# Designing a minibinder against an Entamoeba RWD domain-containing protein

The target was an RWD domain-containing protein from Entamoeba.

Target sequence: MSVKKPRFAVLLEDCENGQHGNLTFVSYFLQNEDDTSLSNWNGEFLFKDGSSLSFTVKCPEQYPAEVPEVTFKKVPRCTSKIQFNRNTISPVCQICKDWLNIDYNKRNLDALFTLIHDNLK

Starting binder sequence: MPRSAKRRKRLGNYKSFSEVFDERFELFFHGHPFSYDIFPPLHEFLDKMGFSEKQKQKIIEIFFEDMEEYEKQIEKEKKENK

The predicted pose of the binder on its target:
């Protein structure tokens, strides 16, 4: 019997992880400081050349059973494991499948951004 | 102000909300009630985020509503296994 963390607990942990800044290659935070749903985020990937790439995240009602929607301001260069529909990462691409293959109770935004980062060029 | 000397050993090793929740989540799965022990680290974390008292109250309400749905899931699984 596998017990699943409640959605809102995962979002609270995501808030804490974003505040700690554990990942050096990405910064993310709530779009609106008044947003108690904890579901809408802004962020940016930081590249070695000093440039950055802005994105938004929308955590769906079924998060973390479903992958968050990540939309980039500009489509980055990436491996074939990331596919885009317009500027949004396609939920059927390999990095989304890899994230969904993570143990349910270990799925979070840090893990998603790590998978994305590993596939950005 | 009351002294917090009984917490002296944890001065440099304070557990985050995530760590406390994960411990209590495992205990809750094994039949222990979800207790107020999670409330202080949740409240401290929400203070660090800068939420107002009204927003903290709303977030805490949503959190415990989610926990109620989780309790229903556990009860349903126990009935299906009988």
């Amino acid at each position: 019997m596998s017990v699943k963390k409640p959605r809102f607990a995962v979002l609270l942990e995501d808030c804490e992880n974003g505040q700690h800044g554990n990942l050096t290659f990405v910064s993310y935070f709530l779009q609106n400081e008044d947003d108690t749903s904890l579901s809408n985020w802004n962020g940016e990937f930081l590249f070695k050349d000093g440039s950055s790439l802005s994105f938004t995240v929308k955590c769906p009602e079924q998060y973390p059973a479903e992958v968050p929607e990540v939309t980039f301001k500009k489509v980055p260069r990436c491996t074939s494991k990331i596919q885009f529909n317009r500027n949004t990462i396609s939920p059927v691409c390999q990095i989304c499948k890899d994230w969904l293959n993570i143990d349910y109770n270990k799925r979070n935004l840090d893990a998603l951004f790590t998978l994305i980062h590993d596939n950005l060029k | 102000m009351p002294r917090s000397a009984k917490r002296r050993k944890r001065l440099g090793n304070y557990k985050s909300f995530s760590e406390v929740f994960d411990e209590r989540f495992e205990l809750f799965f094994h039949g222990h009630p979800f207790s107020y022990d999670i409330f202080p680290p949740l409240h401290e974390f929400l203070d660090k985020m800068g939420f107002s008292e009204k927003q903290k109250q709303k977030i805490i309400e949503i959190f415990f509503e989610d926990m109620e749905e989780y309790e229903k899931q556990i009860e349903k699984e126990k009935k299906e296994n009988k």

All structures and binding outcomes described here were computed by a prediction model, not measured.

## Round 1: D22N/F25L

In the binder's second helix, Asp22 formed a salt bridge with target Lys5 but sat near the like-charged Glu13, while Phe25 packed against target Val3, Lys4 and Lys5. By the model's reckoning, D22N/F25L bound about as well as the starting design, which remained the baseline. Asn22 hydrogen-bonded to both Lys5 and Glu13, and Leu25 reached only Lys5. Relief of repulsion may have offset the lost salt bridge and packing.

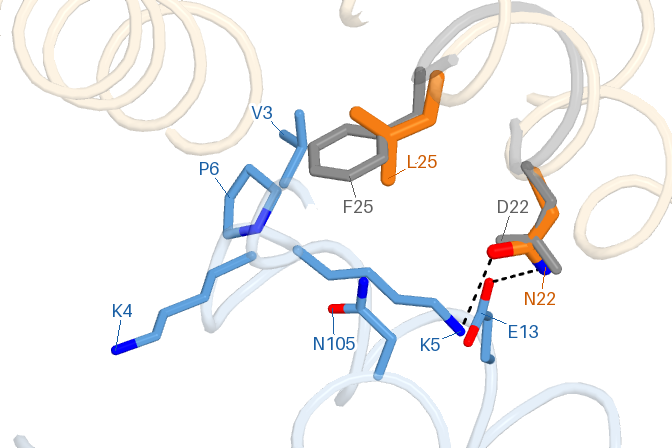
D22N/F25L near target Val3, Lys4, Lys5 and Glu13, with old side chains gray, new ones orange and target residues blue. These views use one predicted model apiece and draw its polar contacts as dashes; a bond that most other predictions lack is treated as absent in the text.

## Round 2: I59V

Binder Ile59, in the fourth helix, rested on target Phe8 and Thr36. Swapped into the baseline, I59V left predicted binding essentially unchanged and was not kept. Valine retained both partners, suggesting that isoleucine's extra carbon contributed little.

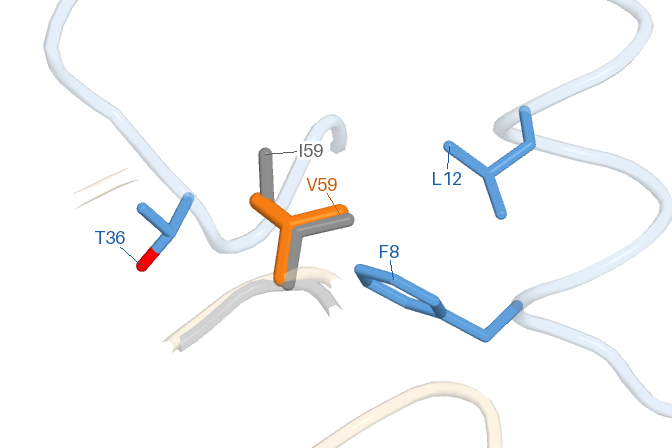
I59V with target Phe8, Leu12 and Thr36.

## Round 3: F29L/I74F

Binder Phe29, in the second helix, touched target Met1 and Val3, and Ile74, in the fourth, also touched Val3. As I read the prediction, F29L/I74F was a non-event for binding, so the baseline stood. Both new side chains met Val3, although Leu29 missed Met1. This end of the target seemed tolerant of different hydrophobic shapes.

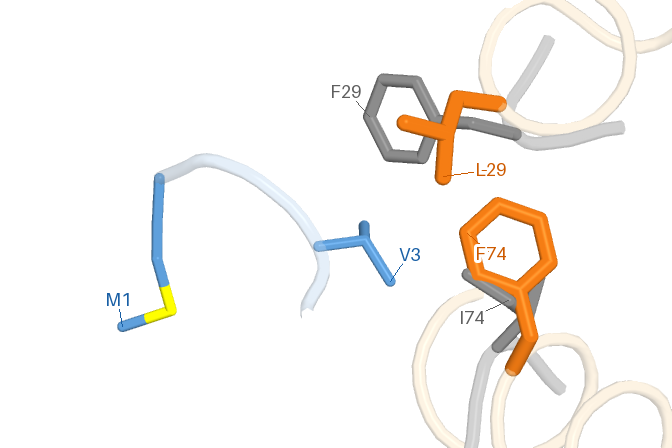
F29L/I74F with target Met1 and Val3.

## Round 4: L42Y

Binder Leu42, in the third helix, packed against target Leu12. L42Y was predicted to hurt binding and was dropped. The model could not place the binder with confidence, leaving no new contacts to interpret. A larger ring with a polar hydroxyl may have fitted poorly where two leucines had met.

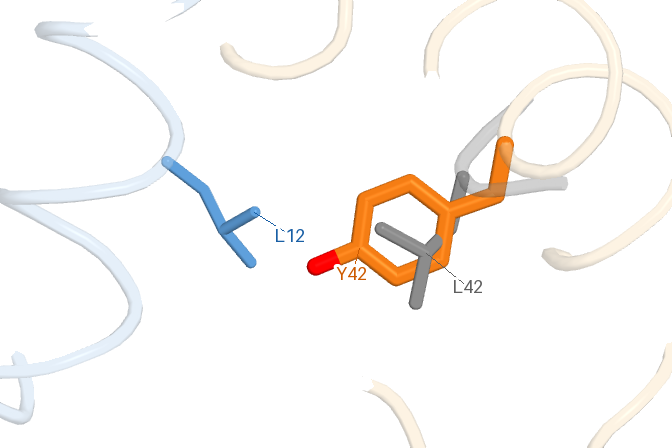
L42Y with target Leu12.

## Round 5: Q55K/E77V

In the binder's fourth helix, Gln55 hydrogen-bonded to target Asp34 and lay against Thr36, while Glu77 only grazed target Met1. Predicted binding for Q55K/E77V showed a loss relative to the baseline, and the pair was discarded. No reliable arrangement of the complex emerged, so contacts could neither explain the loss nor assign it to one substitution.

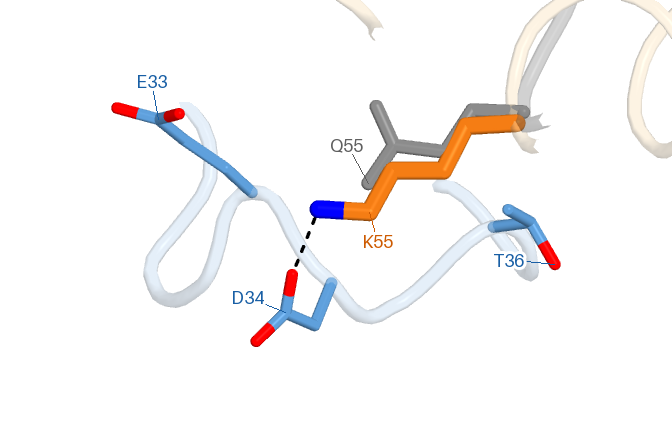
Q55K with target Glu33, Asp34 and Thr36.

## Round 6: L42Y/Y70L

This round combined replacement of binder Leu42, the partner of target Leu12, with that of Tyr70, which covered target Val3 and Pro6 from the fourth helix. The model rated L42Y/Y70L a weaker binder than the baseline, which stayed. Again the binder's placement was uncertain. Because L42Y alone had done the same, the result said little about Y70L.

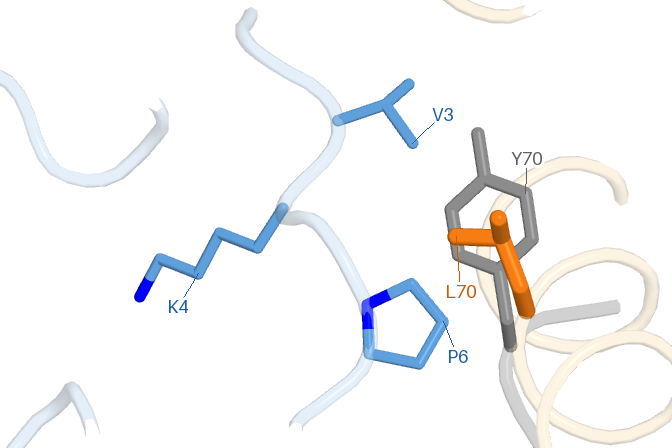
Y70L with target Val3, Lys4 and Pro6.

## Round 7: F21Y/I62D

Binder Phe21, in the second helix, lay against target Lys5 and Ala9, and Ile62, in the fourth, against target Phe8. Introduced into the baseline, F21Y/I62D impaired modelled binding and was set aside. There was no trustworthy complex to inspect. Burying a carboxylate against Phe8 would probably be costly, but the added hydroxyl at position 21 could also have mattered.

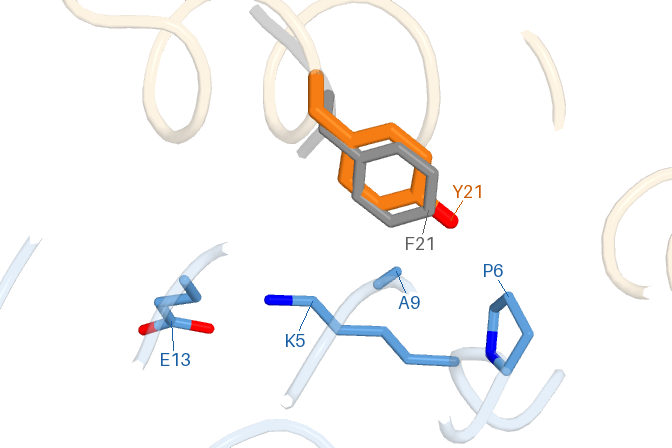
F21Y with target Lys5, Pro6, Ala9 and Glu13.

## Round 8: D66Q/Y70L

In the binder's fourth helix, Asp66 packed on target Pro6 and Phe8 and hydrogen-bonded to the Phe8 backbone. One turn along, Tyr70 touched target Val3 and Pro6. D66Q/Y70L was a large predicted gain for binding and became the baseline.

Gln66 kept the old contacts and added a hydrogen bond to the backbone of target Arg7, while Leu70 retained tyrosine's partners. Arg7 and Phe8 begin a target helix, where backbone NH groups are typically free to bond. Longer, uncharged glutamine may have reached them without the cost of burying a charge, although the two substitutions' shares could not be separated.

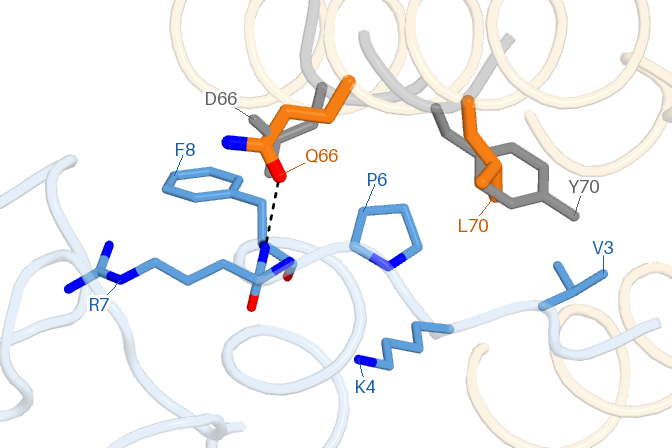
D66Q/Y70L with target Val3, Pro6, Arg7 and Phe8.

## Round 9: M67F

Binder Met67, also in the fourth helix, touched target Pro6. M67F hurt computed binding and was not adopted. Phe67 found no stable partner, and contacts gained elsewhere, including binder Phe63 with target Phe8, did not compensate. A rigid ring perhaps could not settle where flexible methionine had.

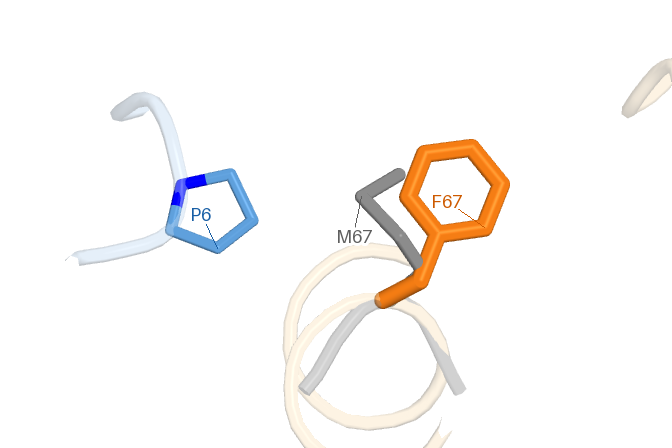
M67F with target Pro6.

## Round 10: K58R

Binder Lys58, in the fourth helix, leaned on target Thr36. For K58R, the predicted result was parity with the baseline, so lysine stayed. Arginine made the same contact, and its guanidinium group apparently found nothing further to engage.

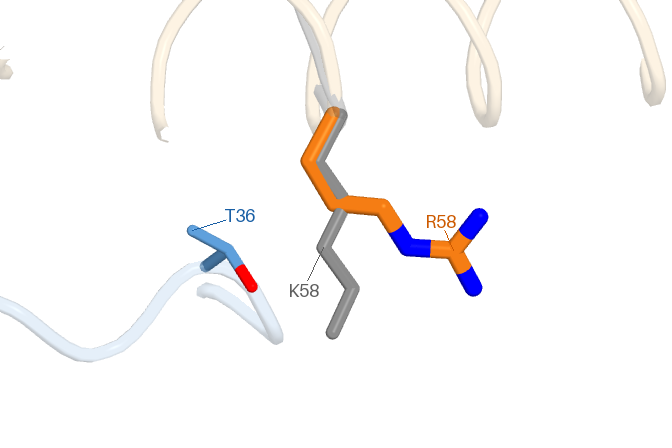
K58R with target Thr36.

## Round 11: F25L/Q55V

Binder Phe25 spanned target Val3, Lys4 and Lys5, while Gln55 bonded to target Asp34 and touched Thr36. By the model's reckoning, F25L/Q55V bound more weakly than the baseline, and it was dropped.

Leu25 again reached only Lys5, and Val55 packed against Asp34 and Thr36 but could not hydrogen-bond. Other contacts shifted, with binder Leu42 leaving target Leu12. F25L had been tolerated in round 1, which cast some suspicion on valine, but its companion and the baseline had both differed then.

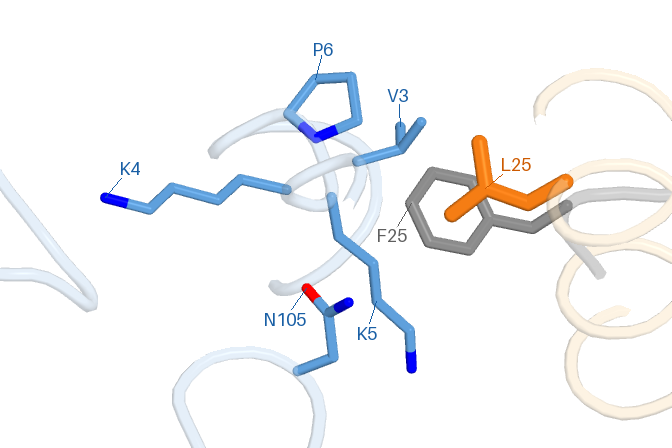
F25L with target Val3, Lys4 and Lys5.

## Round 12: L42Y/K48S

In the binder's third helix, Leu42 met target Leu12, and Lys48 only brushed target Gln19. Swapped into the baseline, L42Y/K48S severely impaired predicted binding and was rejected. Ser48 gained hydrogen bonding to Gln19, but Tyr42 scarcely reached Leu12. Every variant carrying L42Y had fared worse, making tyrosine's poor fit the likelier cause.

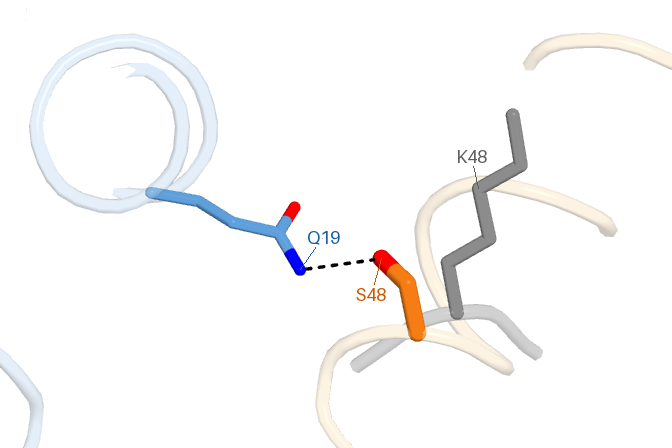
K48S with target Gln19.

## Round 13: I59M

Binder Ile59 still packed against target Phe8 and Thr36. I59M was a gain for binding in the model and became the baseline.

Met59 kept both partners and also reached target Leu38. Nearby, binder loop residue Phe51 settled against target Asp34 and Thr36, and Gln55 moved its hydrogen bond to the Asp34 backbone. Since shorter valine had been neutral, the benefit probably came from the reach of a long, unbranched hydrophobic chain.

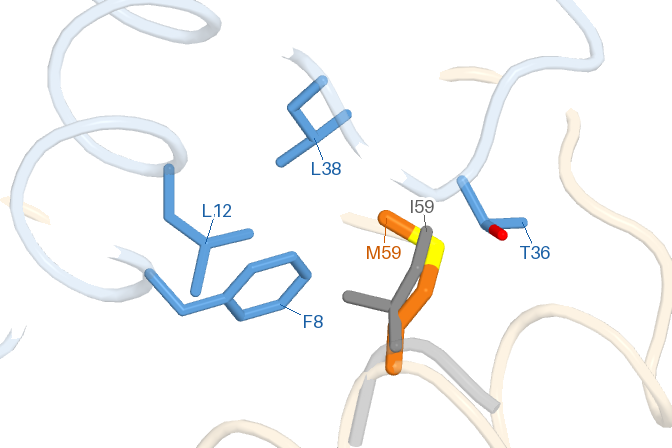
I59M with target Phe8, Thr36 and Leu38.

## Round 14: S18K/Q55K

Binder Ser18, early in the second helix, touched target Glu13 and hydrogen-bonded to Glu16 through both backbone and side chain. Gln55 contacted the target's Asp34 backbone and Thr36. S18K/Q55K was predicted to hurt binding badly and was not kept.

Lys18 preserved the backbone bond to Glu16 but lost the one from serine's hydroxyl. Lys55 kept glutamine's contacts and added a salt bridge to Asp34. The missing hydroxyl may have been decisive, though Q55K had also been part of a weaker variant in round 5.

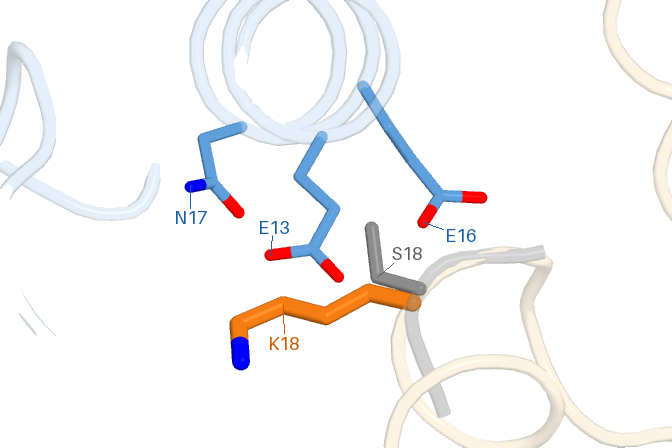
S18K with target Glu13, Glu16 and Asn17.

## Round 15: F17N/Q55S

Binder Phe17, in the second helix, packed on target Leu12 and bonded through its backbone to Glu16, while Gln55 engaged target Asp34 and Thr36. Modelled binding for F17N/Q55S showed a large loss, and the baseline was retained.

Asn17 had only a faint contact with Glu16, Ser55 hardly reached the target's Glu33–Thr36 loop, and binder Ser16 lost its bond to Glu16. Smaller polar side chains probably loosened both sites, though neither was tested alone.

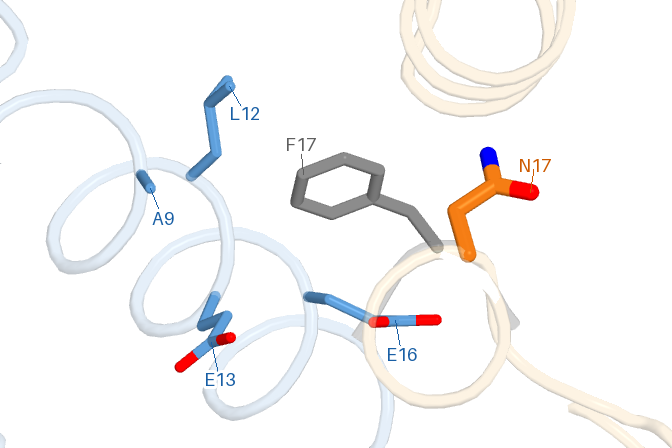
F17N with target Ala9, Leu12, Glu13 and Glu16.

## Round 16: F29E/Q55E

Binder Phe29 now touched only target Val3, and Gln55 still bonded to the target's Asp34 backbone and rested on Thr36. The model rated F29E/Q55E a stronger binder than the baseline, and both substitutions were carried forward.

Glu29 traded Val3 packing for a hydrogen bond to target Asn105. Glu55 kept Thr36 but lost its hydrogen bond and brought a like charge near Asp34. The Asn105 bond was the more plausible source of the gain, since the contacts offered no reason for Glu55 to help.

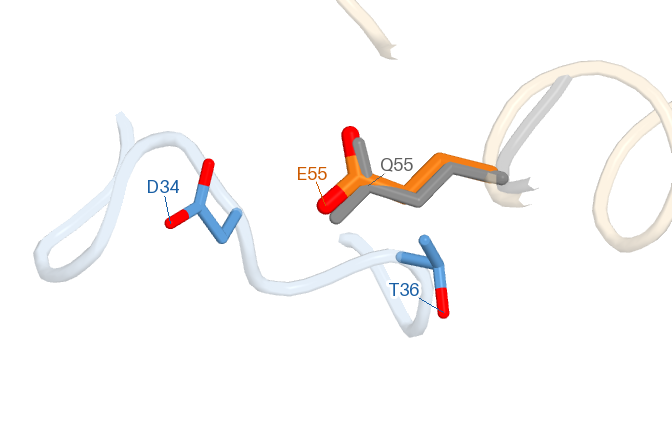
Q55E with target Asp34 and Thr36.

## The best design

The round 16 design, carrying F29E/Q55E/I59M/D66Q/Y70L, was the best overall. It had a confidently modelled interface and was predicted to bind far better than the start.

Final binder sequence: MPRSAKRRKRLGNYKSFSEVFDERFELFEHGHPFSYDIFPPLHEFLDKMGFSEKEKQKMIEIFFEQMEELEKQIEKEKKENK

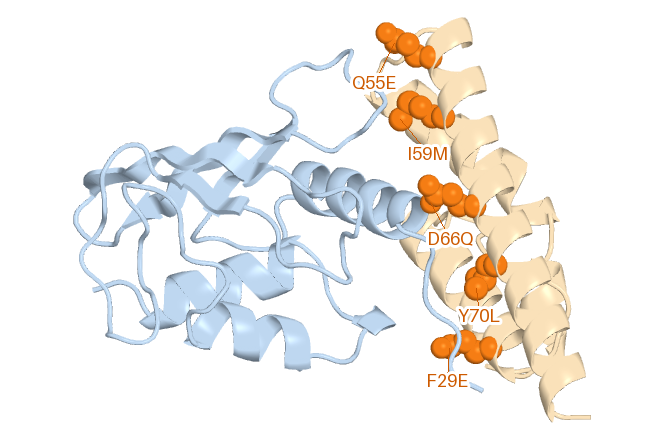
The whole final complex, with the target pale blue, the binder pale orange and side chains that differ from the start as orange spheres.

## What this target wants from a binder

The predictions favored hydrophobic cover for target Phe8, Ala9 and Leu12, supplied by binder Phe17, Phe21, Leu42, Met59, Ile62 and Phe63. Position 59 did best with a long, flexible chain reaching target Leu38. Binder Phe25, Met67, Leu70 and Ile74 covered the target's N-terminal stretch, while Phe45 and Met49 lay against target Cys15.

The favored polar contacts were binder Ser16, Ser18 and the Phe17 backbone around target Glu16, and Glu29 at target Asn105. Gln66 at the target's Phe8 backbone arrived with Leu70 in the largest predicted gain, although its extra bond to Arg7 was absent from the final model.

The predictions argued most clearly against the aromatic substitutions L42Y and M67F. With less certainty, because each was tested in a pair, they disfavored polar replacements for binder Phe17 and Ile62, and lysine in place of Ser18. At binder position 55 the best designs held glutamine or glutamate, while lysine, valine and serine appeared only in variants predicted to be weaker, even when lysine formed a salt bridge.